# Substitutions in a minibinder against a tail fiber assembly protein

The target is a tail fiber assembly protein from Enterobacteriaceae.

Target sequence: MSVYAVVNSDGAIVNTILWDGKSEWVKPKGMDVVLCSETEGVIGGTYRDGVFSPPPEIAPPKSESIAEAEQTRITLLSDAALAIAPLQDAVDLGIATADEQQELTEWKQYRVQVNRIDTSTSPDVVWPEKPQT

Starting binder: GPPSAEIELEDGNTLVLRPVERRYDGRLRPRLNVLQRPSPKAPEDVQFNQPPGPPAYEILRSPEKQRAFVEELRRRAEAQGLRLRVLKIFRFQ

The predicted pose of the binder on its target:
Amino acid sequence: MSVYAVVNSDGAIVNTILWDGKSEWVKPKGMDVVLCSETEGVIGGTYRDGVFSPPPEIAPPKSESIAEAEQTRITLLSDAALAIAPLQDAVDLGIATADEQQELTEWKQYRVQVNRIDTSTSPDVVWPEKPQT
Amino acid sequence: GPPSAEIELEDGNTLVLRPVERRYDGRLRPRLNVLQRPSPKAPEDVQFNQPPGPPAYEILRSPEKQRAFVEELRRRAEAQGLRLRVLKIFRFQ
Repeated sequence: MSVYAVVNSDGAIVNTILWDGKSEWVKPKGMDVVLCSETEGVIGGTYRDGVFSPPPEIAPPKSESIAEAEQTRITLLSDAALAIAPLQDAVDLGIATADEQQELTEWKQYRVQVNRIDTSTSPDVVWPEKPQT
Repeated sequence: GPPSAEIELEDGNTLVLRPVERRYDGRLRPRLNVLQRPSPKAPEDVQFNQPPGPPAYEILRSPEKQRAFVEELRRRAEAQGLRLRVLKIFRFQ
């Protein structure tokens, strides 16, 4: 069984089939059946002069993009919390070094920036870079 | 490899669902491709585009998402005047 594209007279791919190239079936009138791969044979794409072209890019649902960004935010906030906790303890105990105080400030600034990101602008969200250590 | 699922249609056609990567917003995303296995009895022209939805790996892991995907195919088949007869075989690749 191989994948074939069913191509109309305009060169548009209107269907994709699994066929052995031999078994009888009712071929649509005025259409060509062209061997292809699953990445070439995409309904809405085109076949012209031996060349497959993809259909216009289809964006994923906005709700899927927003959910991906929300998961990213959760991960980044968790990373910040893990970095902040021991630094904050050192400050609270009065034993933080100057470097630890600086690092704490940088991680807290990062956490504020991450929390303020508007994920409803997905997929155009730009995440801040983590503090360097 | 073997198809992830097969759905027999009332007209004798079979839809074969297979994982495939599709490009969306410059990213490759795993989707379930819907391929038709033709039959001598089938109507000439039945089109099943991949429905919108979660990536293939999420569907393959979740019985709830599998049901939703099949129900969407049923709705699309009914819109074309077909009644979807279910023979479901989900296999992991």

All structures and binding effects described here come from computation rather than measurement.

## The binder's strands and neighbouring loops

The first mutant combines V16R, R37V and Q47P. In the starting design, our initial baseline, binder Val16 rests against target Leu18, Arg37 against target Met1, and Gln47 against target Val14. The mutant is predicted to bind worse and is dropped. It has no reliable placement on the target. A charge beside the hydrophobic target Leu18 could be costly, though either of the other substitutions might be responsible.

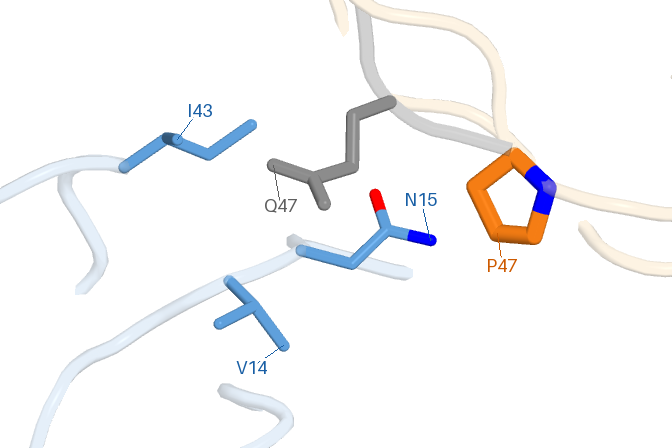
Q47P overlaid on the earlier pose near target Val14, Asn15 and Ile43, with the old side chain gray, the new one orange and target residues blue. These views use one predicted model apiece and draw its polar contacts as dashes; a bond that most other predictions lack is treated as absent in the text.

Next come Q36L, F48S and G53N. Binder Gln36 hydrogen-bonds to target Asn15 and pairs its backbone with target Thr16 and Leu18. Binder Phe48 grazes target Ile43, and Gly53 grazes target Glu64.

Together they are predicted to strengthen binding, and this mutant becomes the baseline. Binder Leu36 keeps the backbone pairing and leans on target Ile17, while Ser48 and Asn53 make no lasting contact. Binder Gln50 gains hydrogen bonds to target Asn15 and the Thr16 backbone. The gain may come from adding hydrophobic contact while another residue takes over the polar bond.

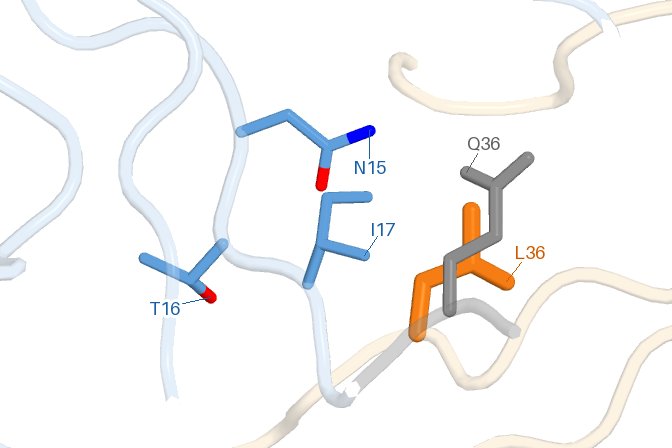
Q36L beside target Asn15, Thr16 and Ile17.

Y24K, L35K and K65L follow. Binder Tyr24 lies against target Ile58, Ala59 and Pro60, Leu35 nestles among target Val3, Thr16 and Leu18, and Lys65 has no regular partner. This mutant is predicted to bind much worse, so the baseline stays. No dependable complex emerges. One plausible cause is lysine at binder position 35, where a charge would have to shed water to enter a largely nonpolar patch.

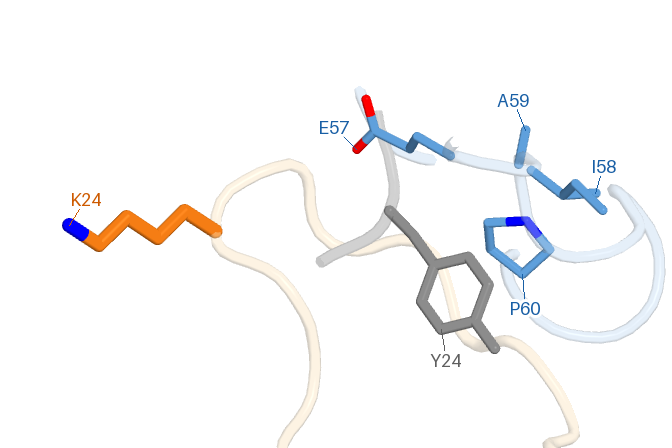
Y24K overlaid on the earlier pose beside target Glu57, Ile58, Ala59 and Pro60.

Another mutant carries R31H, L36M and P51K. Binder Arg31 forms a salt bridge with target Glu64, Leu36 pairs with the target strand and touches its Ile17, and Pro51 is free of the target.

The set is predicted to weaken binding and is not kept. Binder Met36 reproduces leucine's contacts, but His31 and Lys51 engage nothing. Hydrogen bonds also vanish from binder Asn33 to target Glu38 and from binder Gln50 to target Asn15 and Thr16. Shorter and mostly uncharged, histidine is probably a poor stand-in for arginine opposite a glutamate.

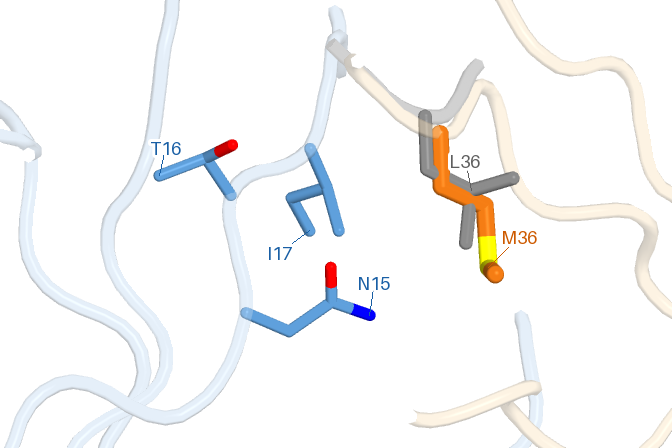
L36M next to target Asn15, Thr16 and Ile17.

## The turn at Gly26 and the binder strand beyond it

G26L, R27M and L36K are tried together. Binder Gly26 makes a backbone hydrogen bond to target Glu57, Arg27 bonds to the backbone of target Pro123, and Leu36 adjoins target Ile17. Predicted to bind far worse, the mutant is discarded. Its position on the target is uncertain. Glycine allows turn shapes that leucine resists, and lysine would put a charge beside target Ile17, so either could contribute.

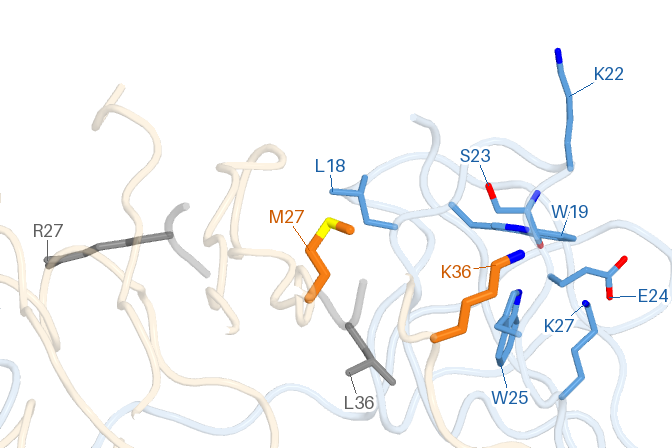
R27M and L36K overlaid on the earlier pose, with target residues including Leu18, Trp19, Glu24 and Trp25.

The next substitutions are P38E, P52W and E58R. Binder Pro38 sits against target Ile17 and Trp25, Pro52 has no consistent contact, and Glu58 brushes target Glu64, Ala67 and Glu68. They are predicted to weaken binding sharply, and the baseline stands. No trustworthy pose is found. Proline's ring suits an aromatic neighbour, and exchanging it for a flexible, charged glutamate may spoil that fit.

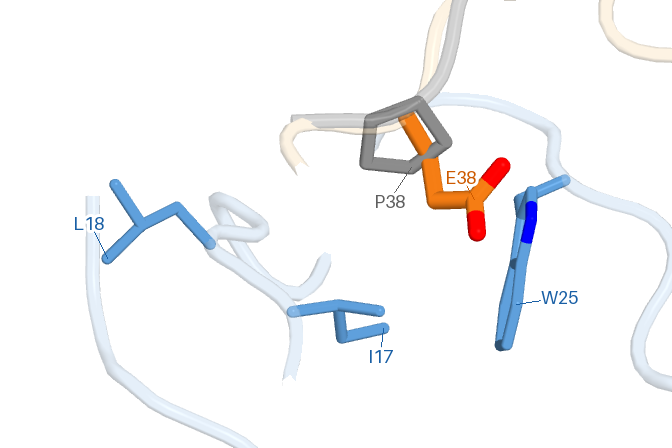
P38E near target Ile17, Leu18 and Trp25.

L36Q restores the original glutamine, here alongside Q47W. In the baseline, binder Leu36 touches target Ile17 and Gln47 lies against target Pro28.

This pair is predicted to bind worse and is set aside. Binder Gln36 regains its bond to target Asn15 but gives up Ile17. Binder Trp47 bonds to target Asn15 through its backbone, and Gln50 loses its bond to the target Thr16 backbone. The result suggests that hydrophobic contact at position 36 is worth more than the polar bond, although tryptophan could share the blame.

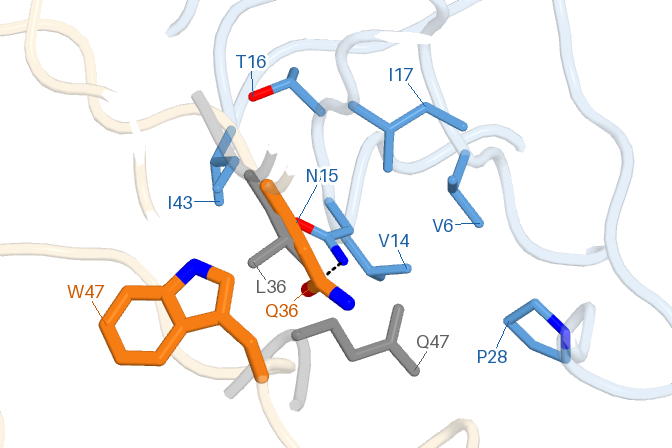
L36Q and Q47W among target residues including Asn15, Thr16, Ile17 and Pro28.

## Binder Gln50 and the strand around Arg22

Now Y24E is paired with Q50M. Binder Tyr24 covers target Ile58, Ala59 and Pro60, while Gln50 hydrogen-bonds to target Asn15 and Thr16 and touches Ile43. The mutant is predicted to bind about as well as the baseline, which is retained. Binder Glu24 only skims target Glu57, and Met50 has no stable contact. These losses do not explain the unchanged outcome, but they suggest that neither original side chain is indispensable.

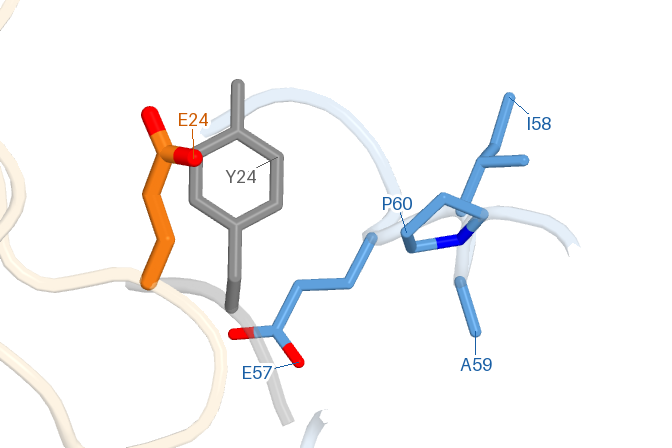
Y24E beside target Glu57, Ile58, Ala59 and Pro60.

Consider R18Q, Q50K and A56S. Binder Arg18 forms a salt bridge with target Glu38, Gln50 bonds to target Asn15 and Thr16, and Ala56 has no partner.

The combination is predicted to weaken binding and goes no further. Binder Gln18 still hydrogen-bonds to target Glu38, Lys50 hardly reaches target Asn15, and Ser56 stays unengaged. Binder Asn33 switches to the backbone of target Glu38, Glu44 gains target Pro28, and Tyr24 leaves target Pro60. Since Gln50 could be replaced in the previous mutant, the lost charge pairing at position 18 is a reasonable suspect.

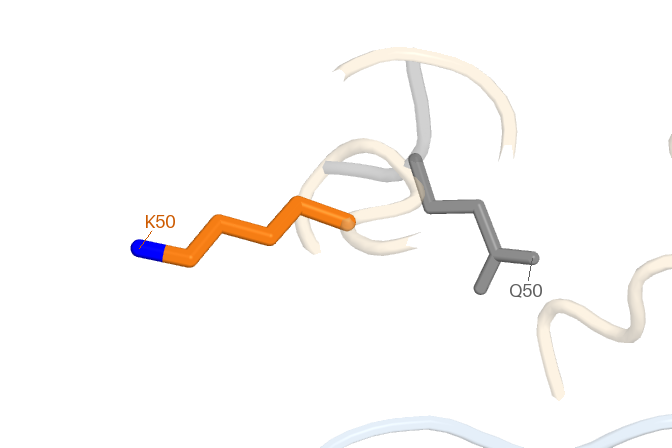
Q50K with the old binder overlaid on the new pose and no target residue near enough to draw.

R22P comes with Q50H. Binder Arg22 hydrogen-bonds to the backbone of target Glu38 and rests on target Val42, and Gln50 has the contacts just described.

The mutant is predicted to bind much worse and is rejected. The binder shifts: Pro22 makes no lasting contact, while His50 bonds to the target Val14 backbone and touches target Ile43. Binder Arg18 picks up target Leu18 and Arg29 picks up target Glu57, but Tyr24, Gly26 and Asn33 lose contacts. Proline lacks a backbone NH, so it may distort the strand as well as remove arginine's reach.

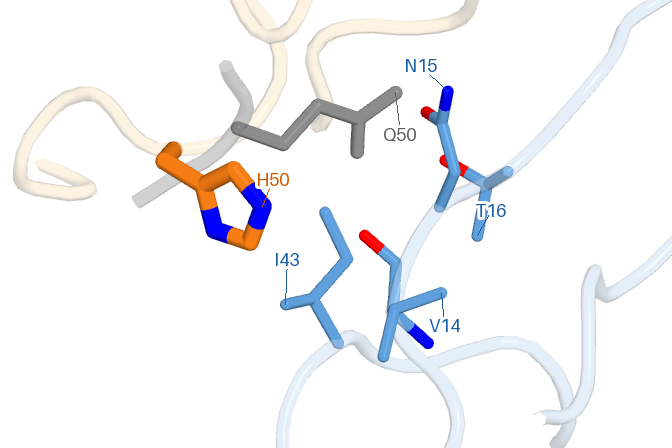
Q50H near target Val14, Asn15, Thr16 and Ile43.

## The binder's arginines and the loop facing target Pro28

R27F, R37M and E58T make up the next mutant. Binder Arg27 bonds to the target Pro123 backbone, Arg37 touches target Met1, and Glu58 lightly meets target Glu64, Ala67 and Glu68. They are predicted to weaken binding greatly and are left behind. The binder cannot be placed with confidence. Removing arginines may reduce attraction to this acidic target, but the contacts single out no cause.

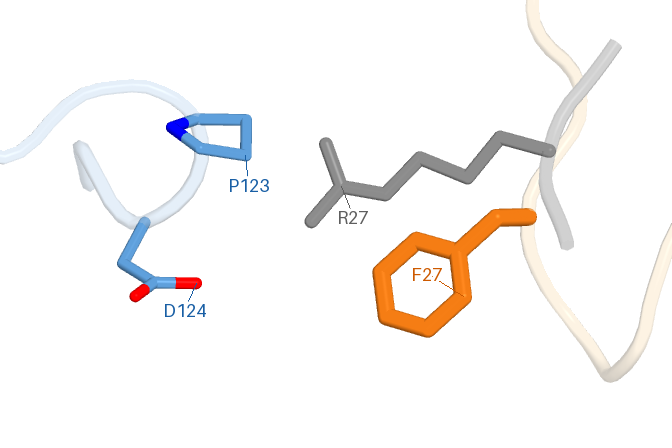
R27F overlaid on the earlier pose near target Pro123 and Asp124.

V46P, Q47Y and L82K are introduced together. Binder Gln47 lies against target Pro28, whereas Val46 and Leu82 have no regular contact.

This mutant is predicted to bind better and becomes the new baseline. Binder Pro46 grazes target Asn15 and Pro28, Tyr47 makes a backbone hydrogen bond to target Asn15, and Lys82 remains unengaged. Binder Gln50 loses its bond to the target Thr16 backbone. The earlier Trp47 mutant made the same exchange of bonds without improving, so that alone cannot explain the gain. Proline may help by stiffening the loop.

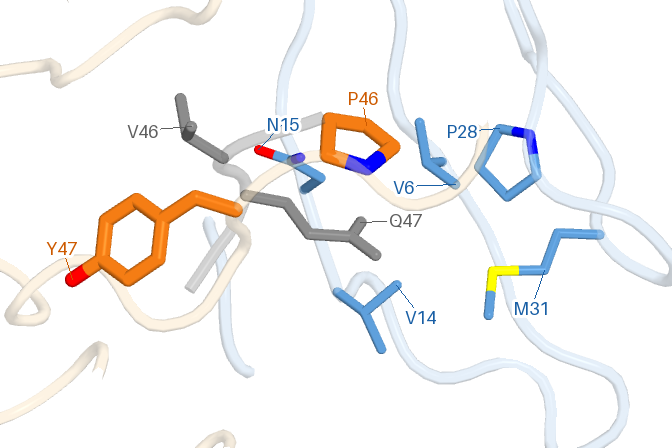
Q47Y and V46P near target Val6, Val14, Asn15, Pro28 and Met31.

On this baseline come E44D, Y47W and P52L. Binder Glu44 skims target Val26 through Lys29, Tyr47 has its backbone bond to target Asn15, and Pro52 has no partner.

The trio is predicted to bind far worse and is abandoned. In a shifted pose, binder Trp47 loses its contact, Asp44 just reaches target Val26, and Leu52 brushes target Ile43. Despite some new contacts elsewhere, binder Val20 leaves target Glu38 and Arg31 loses its salt bridge to target Glu64. A reshaped loop may be displacing the whole binder.

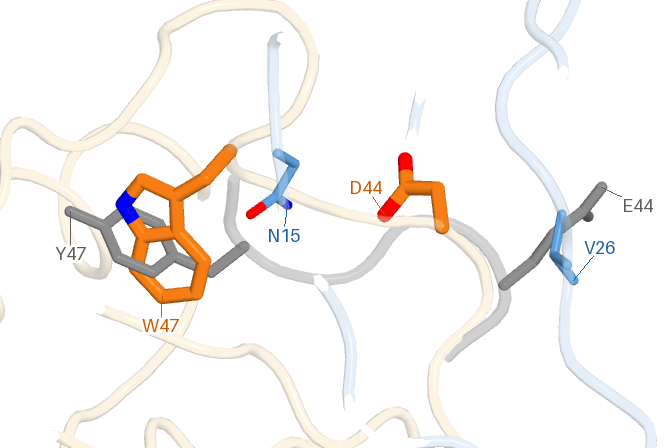
E44D and Y47W near target Asn15 and Val26, with the old binder overlaid on the new pose.

Take V16A, G26L and R29Q. Binder Val16 touches target Leu18, Gly26 is now only loosely in contact with target Glu57, and Arg29 forms a salt bridge with target Glu68. These are predicted to weaken binding severely, leaving the baseline in place. No credible pose results. Both mutants containing G26L fare badly, consistent with a turn that needs glycine, though lost packing and charge could also matter here.

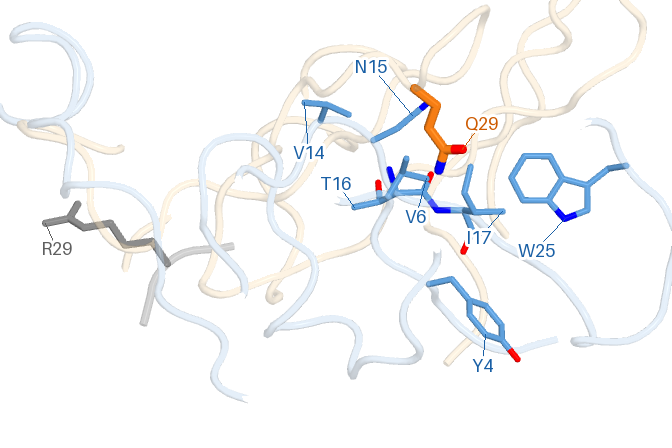
R29Q overlaid on the earlier pose, with target residues including Val14, Asn15, Ile17 and Trp25.

R29K, L36Q and A42S follow. Binder Arg29 pairs with target Glu68, Leu36 touches target Ile17, and Ala42 grazes target Val26.

The mutant is predicted to bind worse and is not adopted. Binder Lys29 and Ser42 hold no contact, and Gln36 again trades target Ile17 for Asn15. This supports a preference for leucine at position 36. It also suggests that positive charge alone is insufficient at position 29, where arginine's longer, forked side chain may reach the glutamate more easily.

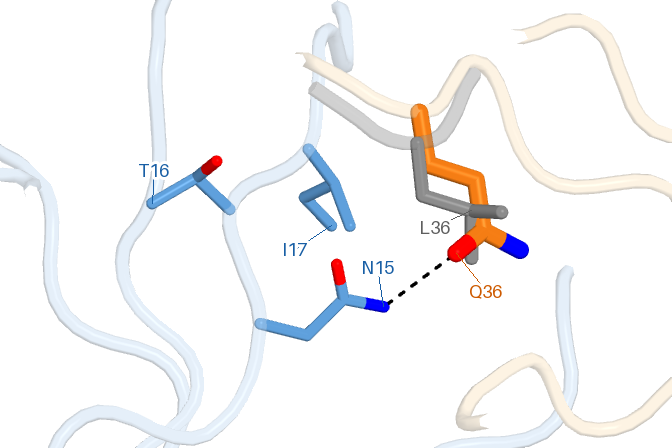
L36Q beside target Asn15, Thr16 and Ile17.

P19A and D45A change a binder strand proline and a loop aspartate, neither in steady contact with the target.

The pair is predicted to strengthen binding and is carried forward. Binder Ala45 settles against target Val26 and Pro28, while Ala19 remains out of contact. Binder Pro46 gains target Trp25, Pro55 gains target Glu64, and Tyr24 bonds to the target Ile58 backbone. Removing a charge probably lets the loop approach a nonpolar surface, and removing proline may make the strand more regular.

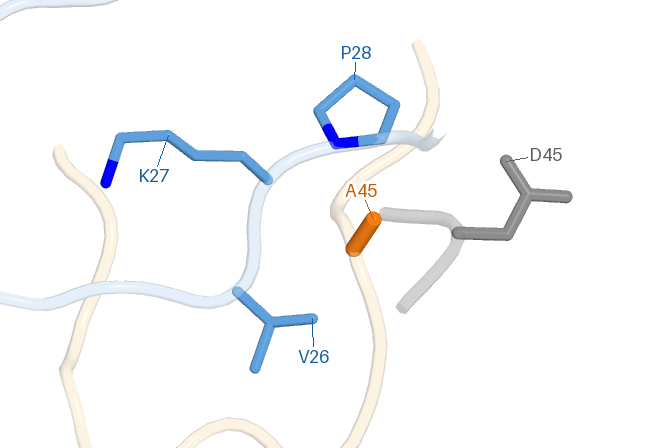
D45A beside target Val26, Lys27 and Pro28.

## What the target wants from a binder

The best design carries P19A, Q36L, D45A, V46P, Q47Y, F48S, G53N and L82K. It is predicted to bind far better than the start, with a confidently modelled interface.

Final binder: GPPSAEIELEDGNTLVLRAVERRYDGRLRPRLNVLLRPSPKAPEAPYSNQPPNPPAYEILRSPEKQRAFVEELRRRAEAQGKRLRVLKIFRFQ

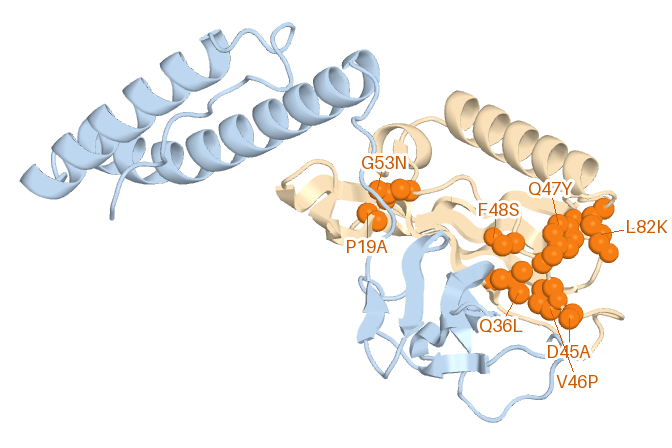
The final complex, with the target pale blue, the binder pale orange and side chains that differ from the start as orange spheres.

The predictions favor a binder strand that pairs its backbone with target Thr16 and Leu18, supported by nonpolar side chains. Binder Leu35 meets target Val3 and Leu18, Leu36 meets target Ile17, and Pro38 meets target Ile17 and Trp25. Nearby, small nonpolar residues at binder positions 45 and 46 suit target Trp25, Val26 and Pro28.

Around this core, they favor arginines facing acids: binder Arg18 and Arg22 at target Glu38, and Arg27, Arg29 and Arg31 toward target Glu64 and Glu68. Glycine appears to suit binder position 26, while positions 24 and 50 seem more tolerant.

The predictions argue against charges at binder positions 16, 35, 36 and 38, proline at position 22, tryptophan at position 47 and replacing the interface arginines. Because every mutant combines substitutions, each of these preferences remains an inference.